# Side-chain changes in a nanobody designed against a VapC toxin

The target is a VapC family toxin from an actinomycete type II toxin-antitoxin system, possibly a single domain of the full protein.

Target sequence: MAGRRVAGDGTLVLDSEGLSKLVSGDARARSYLEIARGRRARVVVSAITLTEVLRGGAGDVLVHRVLSRIAIVPVSAEIARAAGELLGATGLSGHRCAIDAVVAATALDLARPVVILTSDPDDLNQLVDEPERPKHERVVVRHV

Starting nanobody (VHH): EVQLVESGGGLVQAGGSLRLSCVASGITIKDDDMAWYRQPPGNERDWVATIFSDVPIYADSVKGRFTVSRDNAKNTLYLQMNSLEPEDTATYYCWDIDKEIWGQGTLVTVSS

Computed backbone of the complex, before any changes:
């Protein structure tokens, strides 16, 4: 099964800050990537995150190097609708939190267990909250 | 003062066993993601094992031979290393991921 990522062993999702921390070699971010690799989890970013981290210049080289080893998940109409519903349910500002909502909606739709790496966990924690789901199945946010 | 202190390293013959301890002081580790790393002589530091949300996870090279565990009453992380091979020779470090604290390391030498 050359090239196959092991589904069902979970997913690691990087938002823009999580990705930036990996690019810069942050020890916490590297630790979580190593955990994901040891679990044979899929490592992904939302396509929306690319708008935050790429600018088309020489600074993108290190970002492209990291991106070459991870999957990019497109933002479908279904994901966008789900993100809007999360904003409505949480009361978070659509203008301020739209990108976080897309990341959250993407994470909630991915193979569990799901971990999100971010430097600003508060809004993502609200957006992914699933109090009715068993604790071990929930999307988890880790601050880096 | 906050610190992690590893102990239990030493010289051991191939096939032997060692148990490493990482004692935390000034912090409580029971809710933290904790890891063991090792640095072979002249090489980069490599990941060995992690307790993540109380689930142990291992690098492929140590699966089945090493066991990571935590004793919350003693505020201590352990690494039980069995069936040691010369390639396991390294300085072993404890890492508290949540608090970003490294230990000072303990040397393990596995002789053939």
């Amino acid at each position: 099964m050359a090239g196959r990522r092991v589904a069902g062993d979970g997913t690691l999702v990087l938002d823009s800050e999580g990705l930036s921390k990996l690019v810069s070699g942050d020890a916490r971010a590297r630790s979580y990537l190593e955990i994901a690799r040891g679990r044979r989890a899929r490592v992904v970013v939302s396509a929306i995150t690319l708008t935050e981290v790429l600018r088309g210049g020489a600074g993108d080289v290190l970002v492209h190097r990291v991106l070459s080893r991870i999957a990019i998940v497109p933002v479908s109409a279904e994901i966008a609708r789900a993100a809007g519903e999360l904003l409505g349910a949480t009361g978070l500002s659509g203008h301020r939190c739209a990108i976080d909502a897309v990341v959250a909606a993407t994470a909630l739709d991915l193979a569990r267990p799901v971990v999100i790496l971010t430097s600003d966990p508060d809004d993502l924690n609200q957006l992914v909250d699933e109090p009715e789901r068993p604790k071990h199945e929930r999307v988890v946010v880790r601050h880096v | 003062e906050v610190q992690l202190v590893e102990s239990g390293g030493g010289l051991v013959q191939a096939g032997g066993s060692l148990r490493l301890s990482c004692v935390a002081s000034g912090i409580t580790i029971k809710d933290d993601d904790m890891a063991w790393y090792r640095q072979p002589p002249g090489n980069e530091r490599d990941w060995v094992a992690t307790i993540f949300s109380d689930v142990p996870i291992y690098a492929d090279s140590v699966k089945g031979r090493f066991t990571v565990s935590r004793d919350n009453a003693k505020n201590t992380l352990y690494l039980q290393m069995n069936s040691l091979e010369p390639e396991d020779t390294a300085t072993y470090y404890c890492w508290d991921i949540d608090k970003e604290i490294w230990g000072q390391g303990t040397l393990v030498t596995v002789s053939s």

Residues are numbered sequentially along each chain, without an antibody numbering scheme. The site on the target centres on a helical stretch from A27 to R39, followed by R40 in a loop. Beside it lie the strand residues V115, V140 and R142, and the helical H136.

All structures and binding effects described here are computed, and none is measured. Each candidate is made from the best design so far, called the parent, and compared with it.

## E to L at position 100

Changing E to L at position 100, in the nanobody's CDR3, is predicted to stabilize the complex. The glutamate packs on the target's R28 but lies close to the like charge of D26. Leucine keeps the R28 contact and adds A27, while the binder's D98 gains a backbone hydrogen bond to R28. Replacing a repelled charge with nonpolar packing probably explains the gain. This candidate becomes the parent.

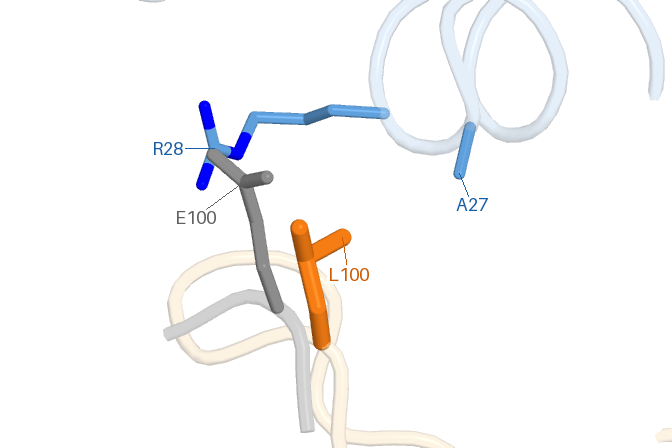
E to L at position 100 beside target A27 and R28, with the old side chain gray, the new one orange and target residues blue. These views use one predicted model apiece and draw its polar contacts as dashes; the discussion ignores those that don't recur across predictions.

## D to S at position 98

With D changed to S at position 98 in CDR3, computed binding goes down. Both residues make the same backbone hydrogen bond to the target's R28, so the local contacts do not explain the loss. Farther away, the binder's D54 loses its salt bridge to target K135, though that need not be the cause. The parent keeps D98.

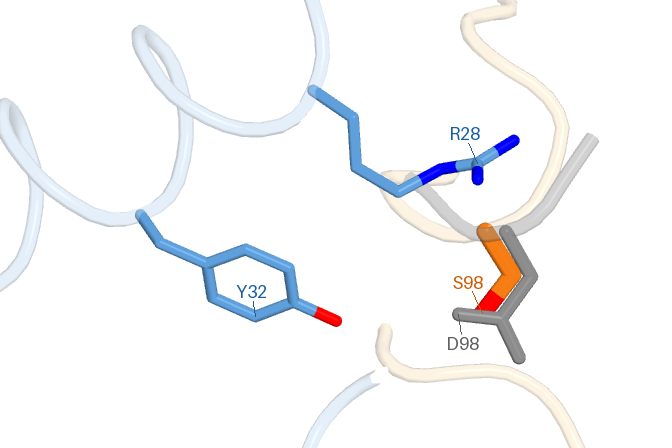
D to S at position 98, with target R28 and Y32.

## I to L at position 57

The change from I to L at position 57 in CDR2 leaves predicted binding about the same. Both isomers pack on the target's R39, whose aliphatic stem seems indifferent to where its neighbour branches. The parent is retained.

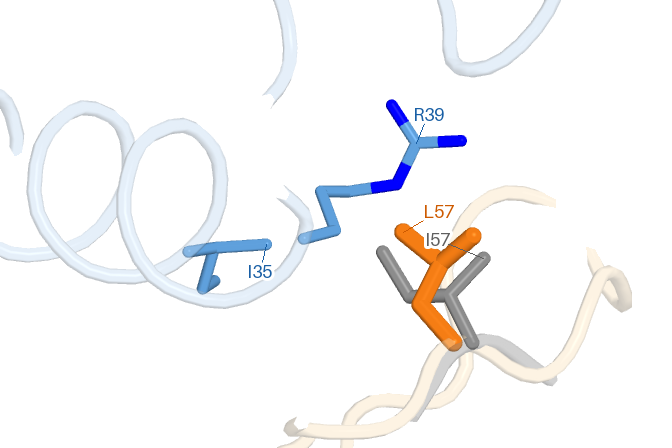
I to L at position 57, with target I35 and R39.

## D to K at position 33, F to M at 52, I to S at 57 and L to M at 100

Combining D to K at position 33, F to M at 52, I to S at 57 and L to M at 100 gives a large predicted loss. The candidate cannot be placed reliably on the target. In the parent, D33 in CDR1 forms a salt bridge with target R142 and a hydrogen bond to Y32. F52 in CDR2 rests on the target's Y32, V115, V140 and R142, while I57 and L100 pack along the helix. A lysine facing R142 could be repelled, but no one change can be singled out, and none is kept.

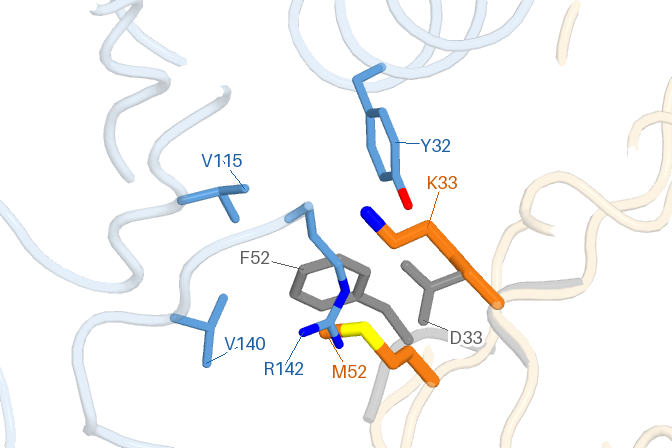
D to K at position 33 and F to M at 52, laid onto the parent's pose, with target Y32, V115, V140 and R142.

## I to D at position 97

Changing I to D at position 97 in CDR3 is predicted to destabilize the complex severely, leaving its arrangement uncertain. The parent's isoleucine packs on target R28, S31 and Y32, and its backbone hydrogen-bonds to R28. Aspartate probably removes needed nonpolar surface and puts a charge where it would be poorly solvated, even with an arginine nearby. I97 stays.

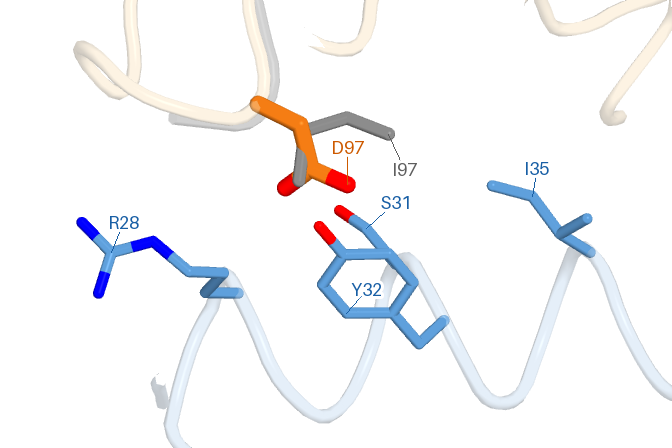
I to D at position 97, laid onto the parent's pose, with target R28, S31, Y32 and I35.

## I to R at position 57

A candidate with I changed to R at position 57 ranks far worse, with no dependable model of the complex. Isoleucine lies against the target's R39, so arginine would bring like charges together. Repulsion is a plausible reason why this change fails where leucine is tolerated. The parent stands.

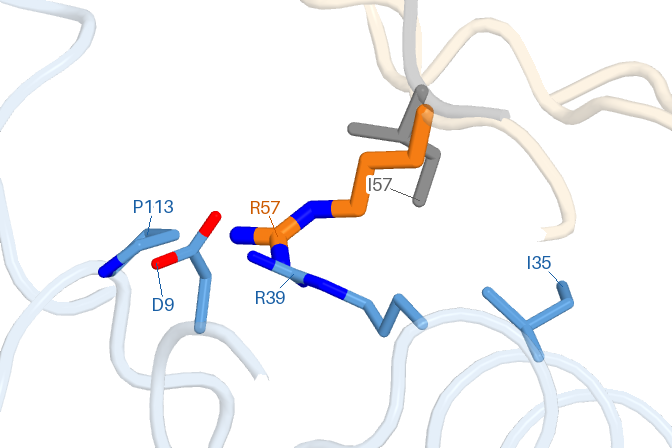
I to R at position 57, laid onto the parent's pose, with target D9, I35, R39 and P113.

## D to N at position 33

Computed binding falls sharply when D changes to N at position 33, and the binding mode becomes unclear. Aspartate hydrogen-bonds to target Y32 and both packs and pairs with R142. Asparagine has nearly the same shape and can still form hydrogen bonds, but it cannot make a salt bridge. The negative charge therefore appears essential, and D33 is kept.

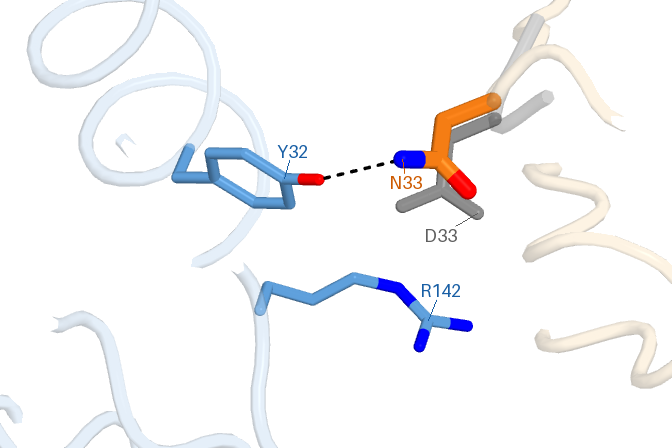
D to N at position 33, with target Y32 and R142.

## I to V at position 97

Changing I to V at position 97 is predicted to weaken binding greatly. Valine still touches target Y32, but the packing on R28 and S31 and the backbone hydrogen bond to R28 disappear. It is only one carbon smaller, which suggests that this position needs isoleucine's reach as well as its hydrophobicity. The change is discarded.

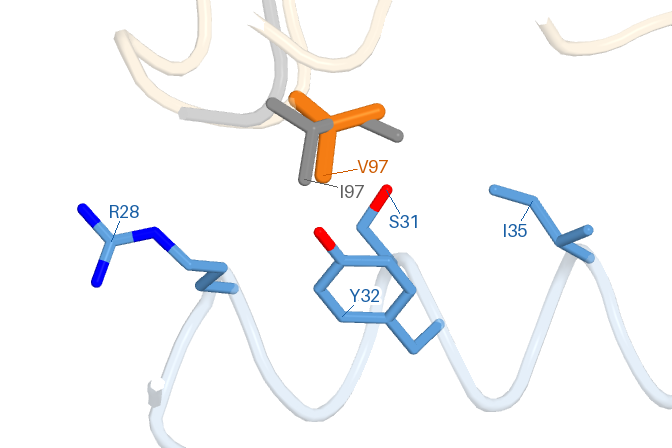
I to V at position 97, with target R28, S31, Y32 and I35.

## F to L at position 52

The change from F to L at position 52 brings a predicted gain. Phenylalanine packs on target Y32, V115, V140 and R142, whereas leucine retains only R142, and the binder's D33 gains packing on Y32. The reduced contact does not itself explain the result. One possibility is that a smaller side chain lets D33 settle more closely against the target. This candidate is the new parent.

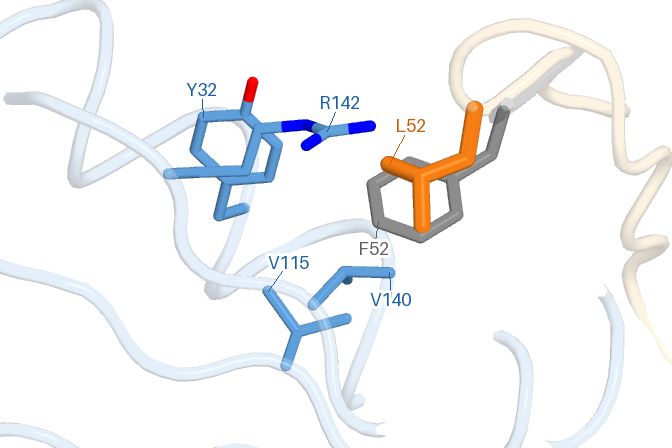
F to L at position 52, with target Y32, V115, V140 and R142.

## A to W at position 59

Changing A to W at position 59 in CDR2 has little effect on computed binding. Alanine only grazes the target's G38, and the much larger tryptophan does no more, so its ring seems to find nothing to pack against. A salt bridge between binder K63 and target D9 is lost without evident cost. A59 remains.

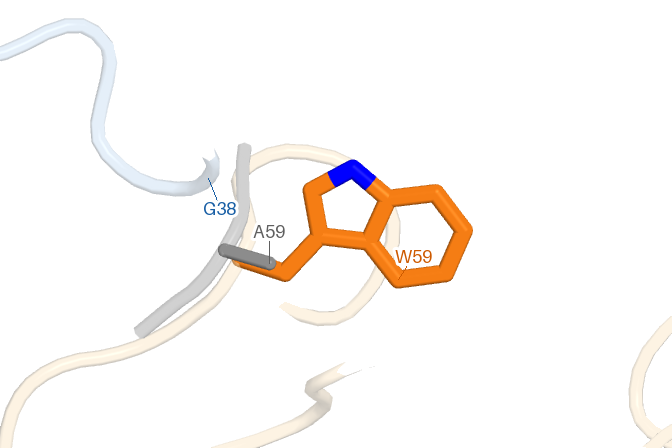
A to W at position 59, with target G38.

## D to G at position 54

With D changed to G at position 54 in CDR2, the candidate ranks about level with the parent. Glycine gives up the salt bridge to target K135 and makes no lasting contact, and binder K63 again parts from target D9. Meanwhile the binder's L52, S53 and I57 gain packing on target Y32, V140 and I35, respectively. Either this packing compensates or the salt bridges contribute little. The parent is unchanged.

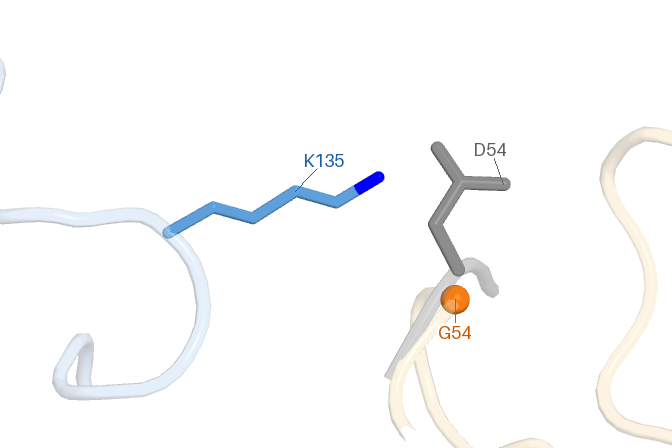
D to G at position 54, with target K135.

## L to S at position 52, D to R at 54, I to P at 97 and D to K at 98

Together, L to S at position 52, D to R at 54, I to P at 97 and D to K at 98 are predicted to destabilize the complex heavily. No credible arrangement emerges. The changes remove the leucine on target R142 and the isoleucine on the helix, and place positive charges at positions that contact target K135 and R28. Proline also restricts the backbone. Any of these could contribute, and the whole set is dropped.

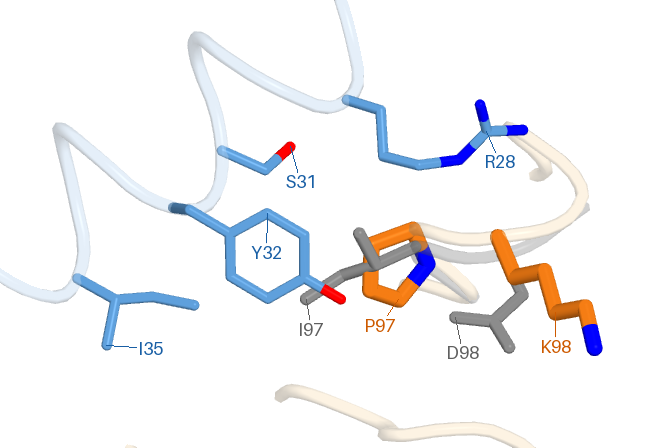
I to P at position 97 and D to K at 98, laid onto the parent's pose, with target R28, S31, Y32 and I35.

## S to A at position 53, D to G at 54, V to Q at 55 and I to L at 57

Changing S to A at position 53, D to G at 54, V to Q at 55 and I to L at 57, all in CDR2, is predicted to strengthen binding. Position 53 trades a hydrogen bond to target R142 for packing on V140, and position 54 loses its bridge to K135. Q55 and L57 pack on target H136 and R39, like their predecessors. The binder's L52 gains contact with target Y32 and V115, and its Y37 packs on target E34, while binder K63 and L100 lose target D9 and A27, respectively.

The loop may fit the nonpolar surface better as a whole. The changes at 54 and 57 are neutral alone in earlier parents, which points to 53, 55 or the combination without isolating any. All four pass into the new parent.

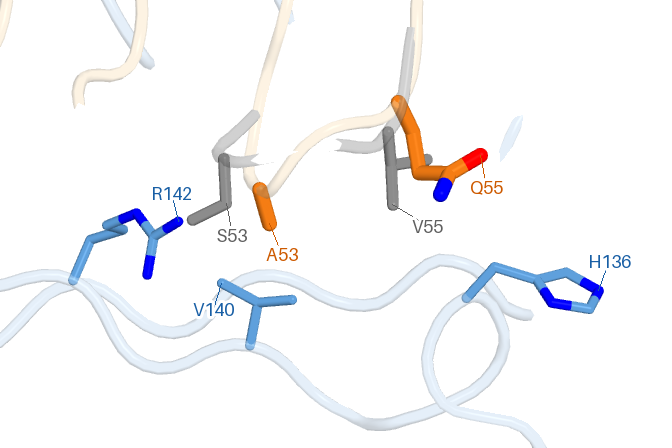
S to A at position 53 and V to Q at 55, with target H136, V140 and R142.

## L to Y at position 100

Computed binding goes down when L changes to Y at position 100. Tyrosine keeps the packing on target R28 and adds a hydrogen bond to D26, while binder Y37 loses its packing on target E34. The contacts give no clear cause, although an exposed hydrogen bond often gains little over one to water, and the ring may fit less well. L100 is retained.

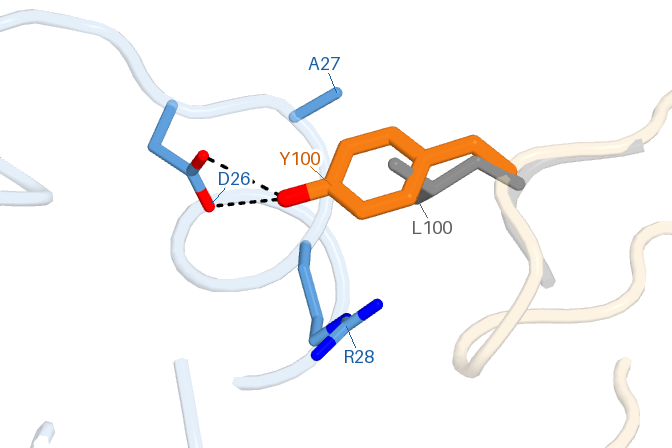
L to Y at position 100, with target D26, A27 and R28.

## L to Y at position 57

Changing L to Y at position 57 makes no appreciable difference to predicted binding. The ring packs on target R39 and extends to P113, and binder L100 regains target A27. However, binder D60 loses its backbone hydrogen bond with target G38 and its packing on R40, and binder Y37 no longer packs on target E34. These shifts seem to cancel, and L57 stays.

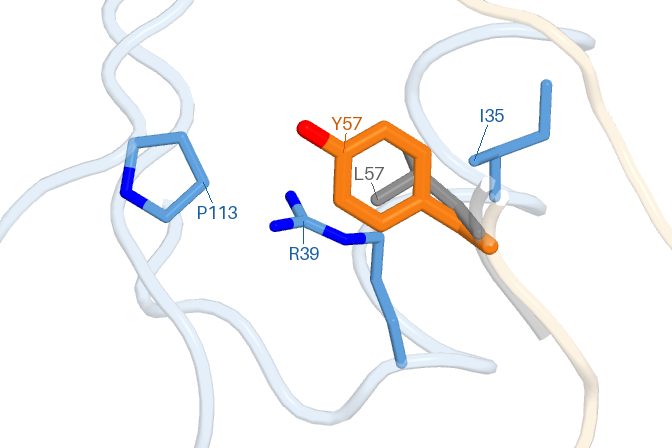
L to Y at position 57, with target I35, R39 and P113.

## Q to H at position 55

A candidate with Q changed to H at position 55 ranks much like the parent. Both residues pack on target H136. Histidine adds a hydrogen bond to that residue's backbone, and binder L52 gains contact with target V140, yet neither yields a predicted advantage. The parent keeps Q55.

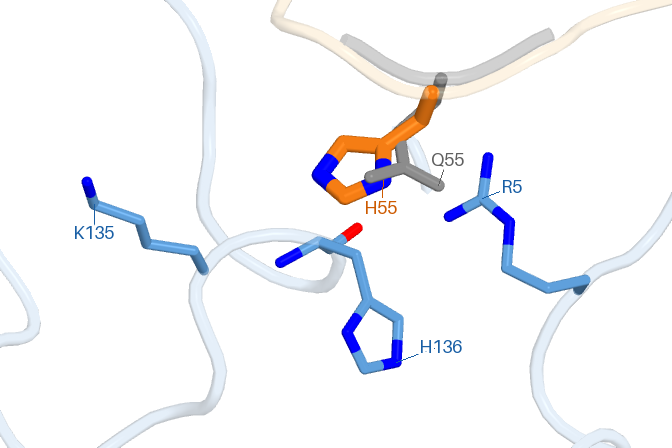
Q to H at position 55, with target R5, K135 and H136.

## The resulting design and the target's preferences

The best design carries F to L at position 52, S to A at 53, D to G at 54, V to Q at 55, I to L at 57 and E to L at 100. It ranks far better than the starting nanobody, and its interface is predicted with confidence.

Final sequence: EVQLVESGGGLVQAGGSLRLSCVASGITIKDDDMAWYRQPPGNERDWVATILAGQPLYADSVKGRFTVSRDNAKNTLYLQMNSLEPEDTATYYCWDIDKLIWGQGTLVTVSS

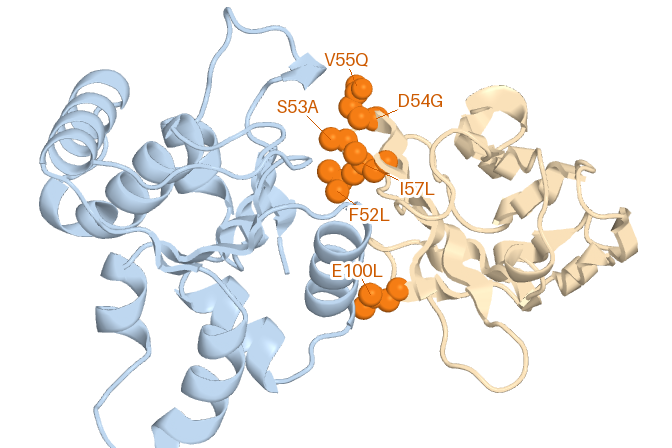
The whole final complex, with the target pale blue, the binder pale orange and side chains that differ from the start as orange spheres.

The predictions favor a binder anchored by aspartate at position 33, paired with target R142 and Y32, and isoleucine at 97, packed against target R28, S31 and Y32. Even conservative changes at either bring large predicted losses. The binder's Y37, W47, T50, D60 and W95 also line the helix and the adjoining R40, but their importance is untested.

Around these anchors, the predictions favor moderate nonpolar side chains: leucine over phenylalanine at 52, and leucine over glutamate or tyrosine at 100. Aspartate is preferred to serine at 98, and A53, G54, Q55 and L57 are favored as a group. Position 57 accepts isoleucine, leucine or tyrosine against target R39, while 54, 55 and 59 tolerate the single changes tried. The predictions argue against losing the charge at 33, shortening or charging 97, putting a positive charge at 57, and placing an acid at 100 beside the target's D26.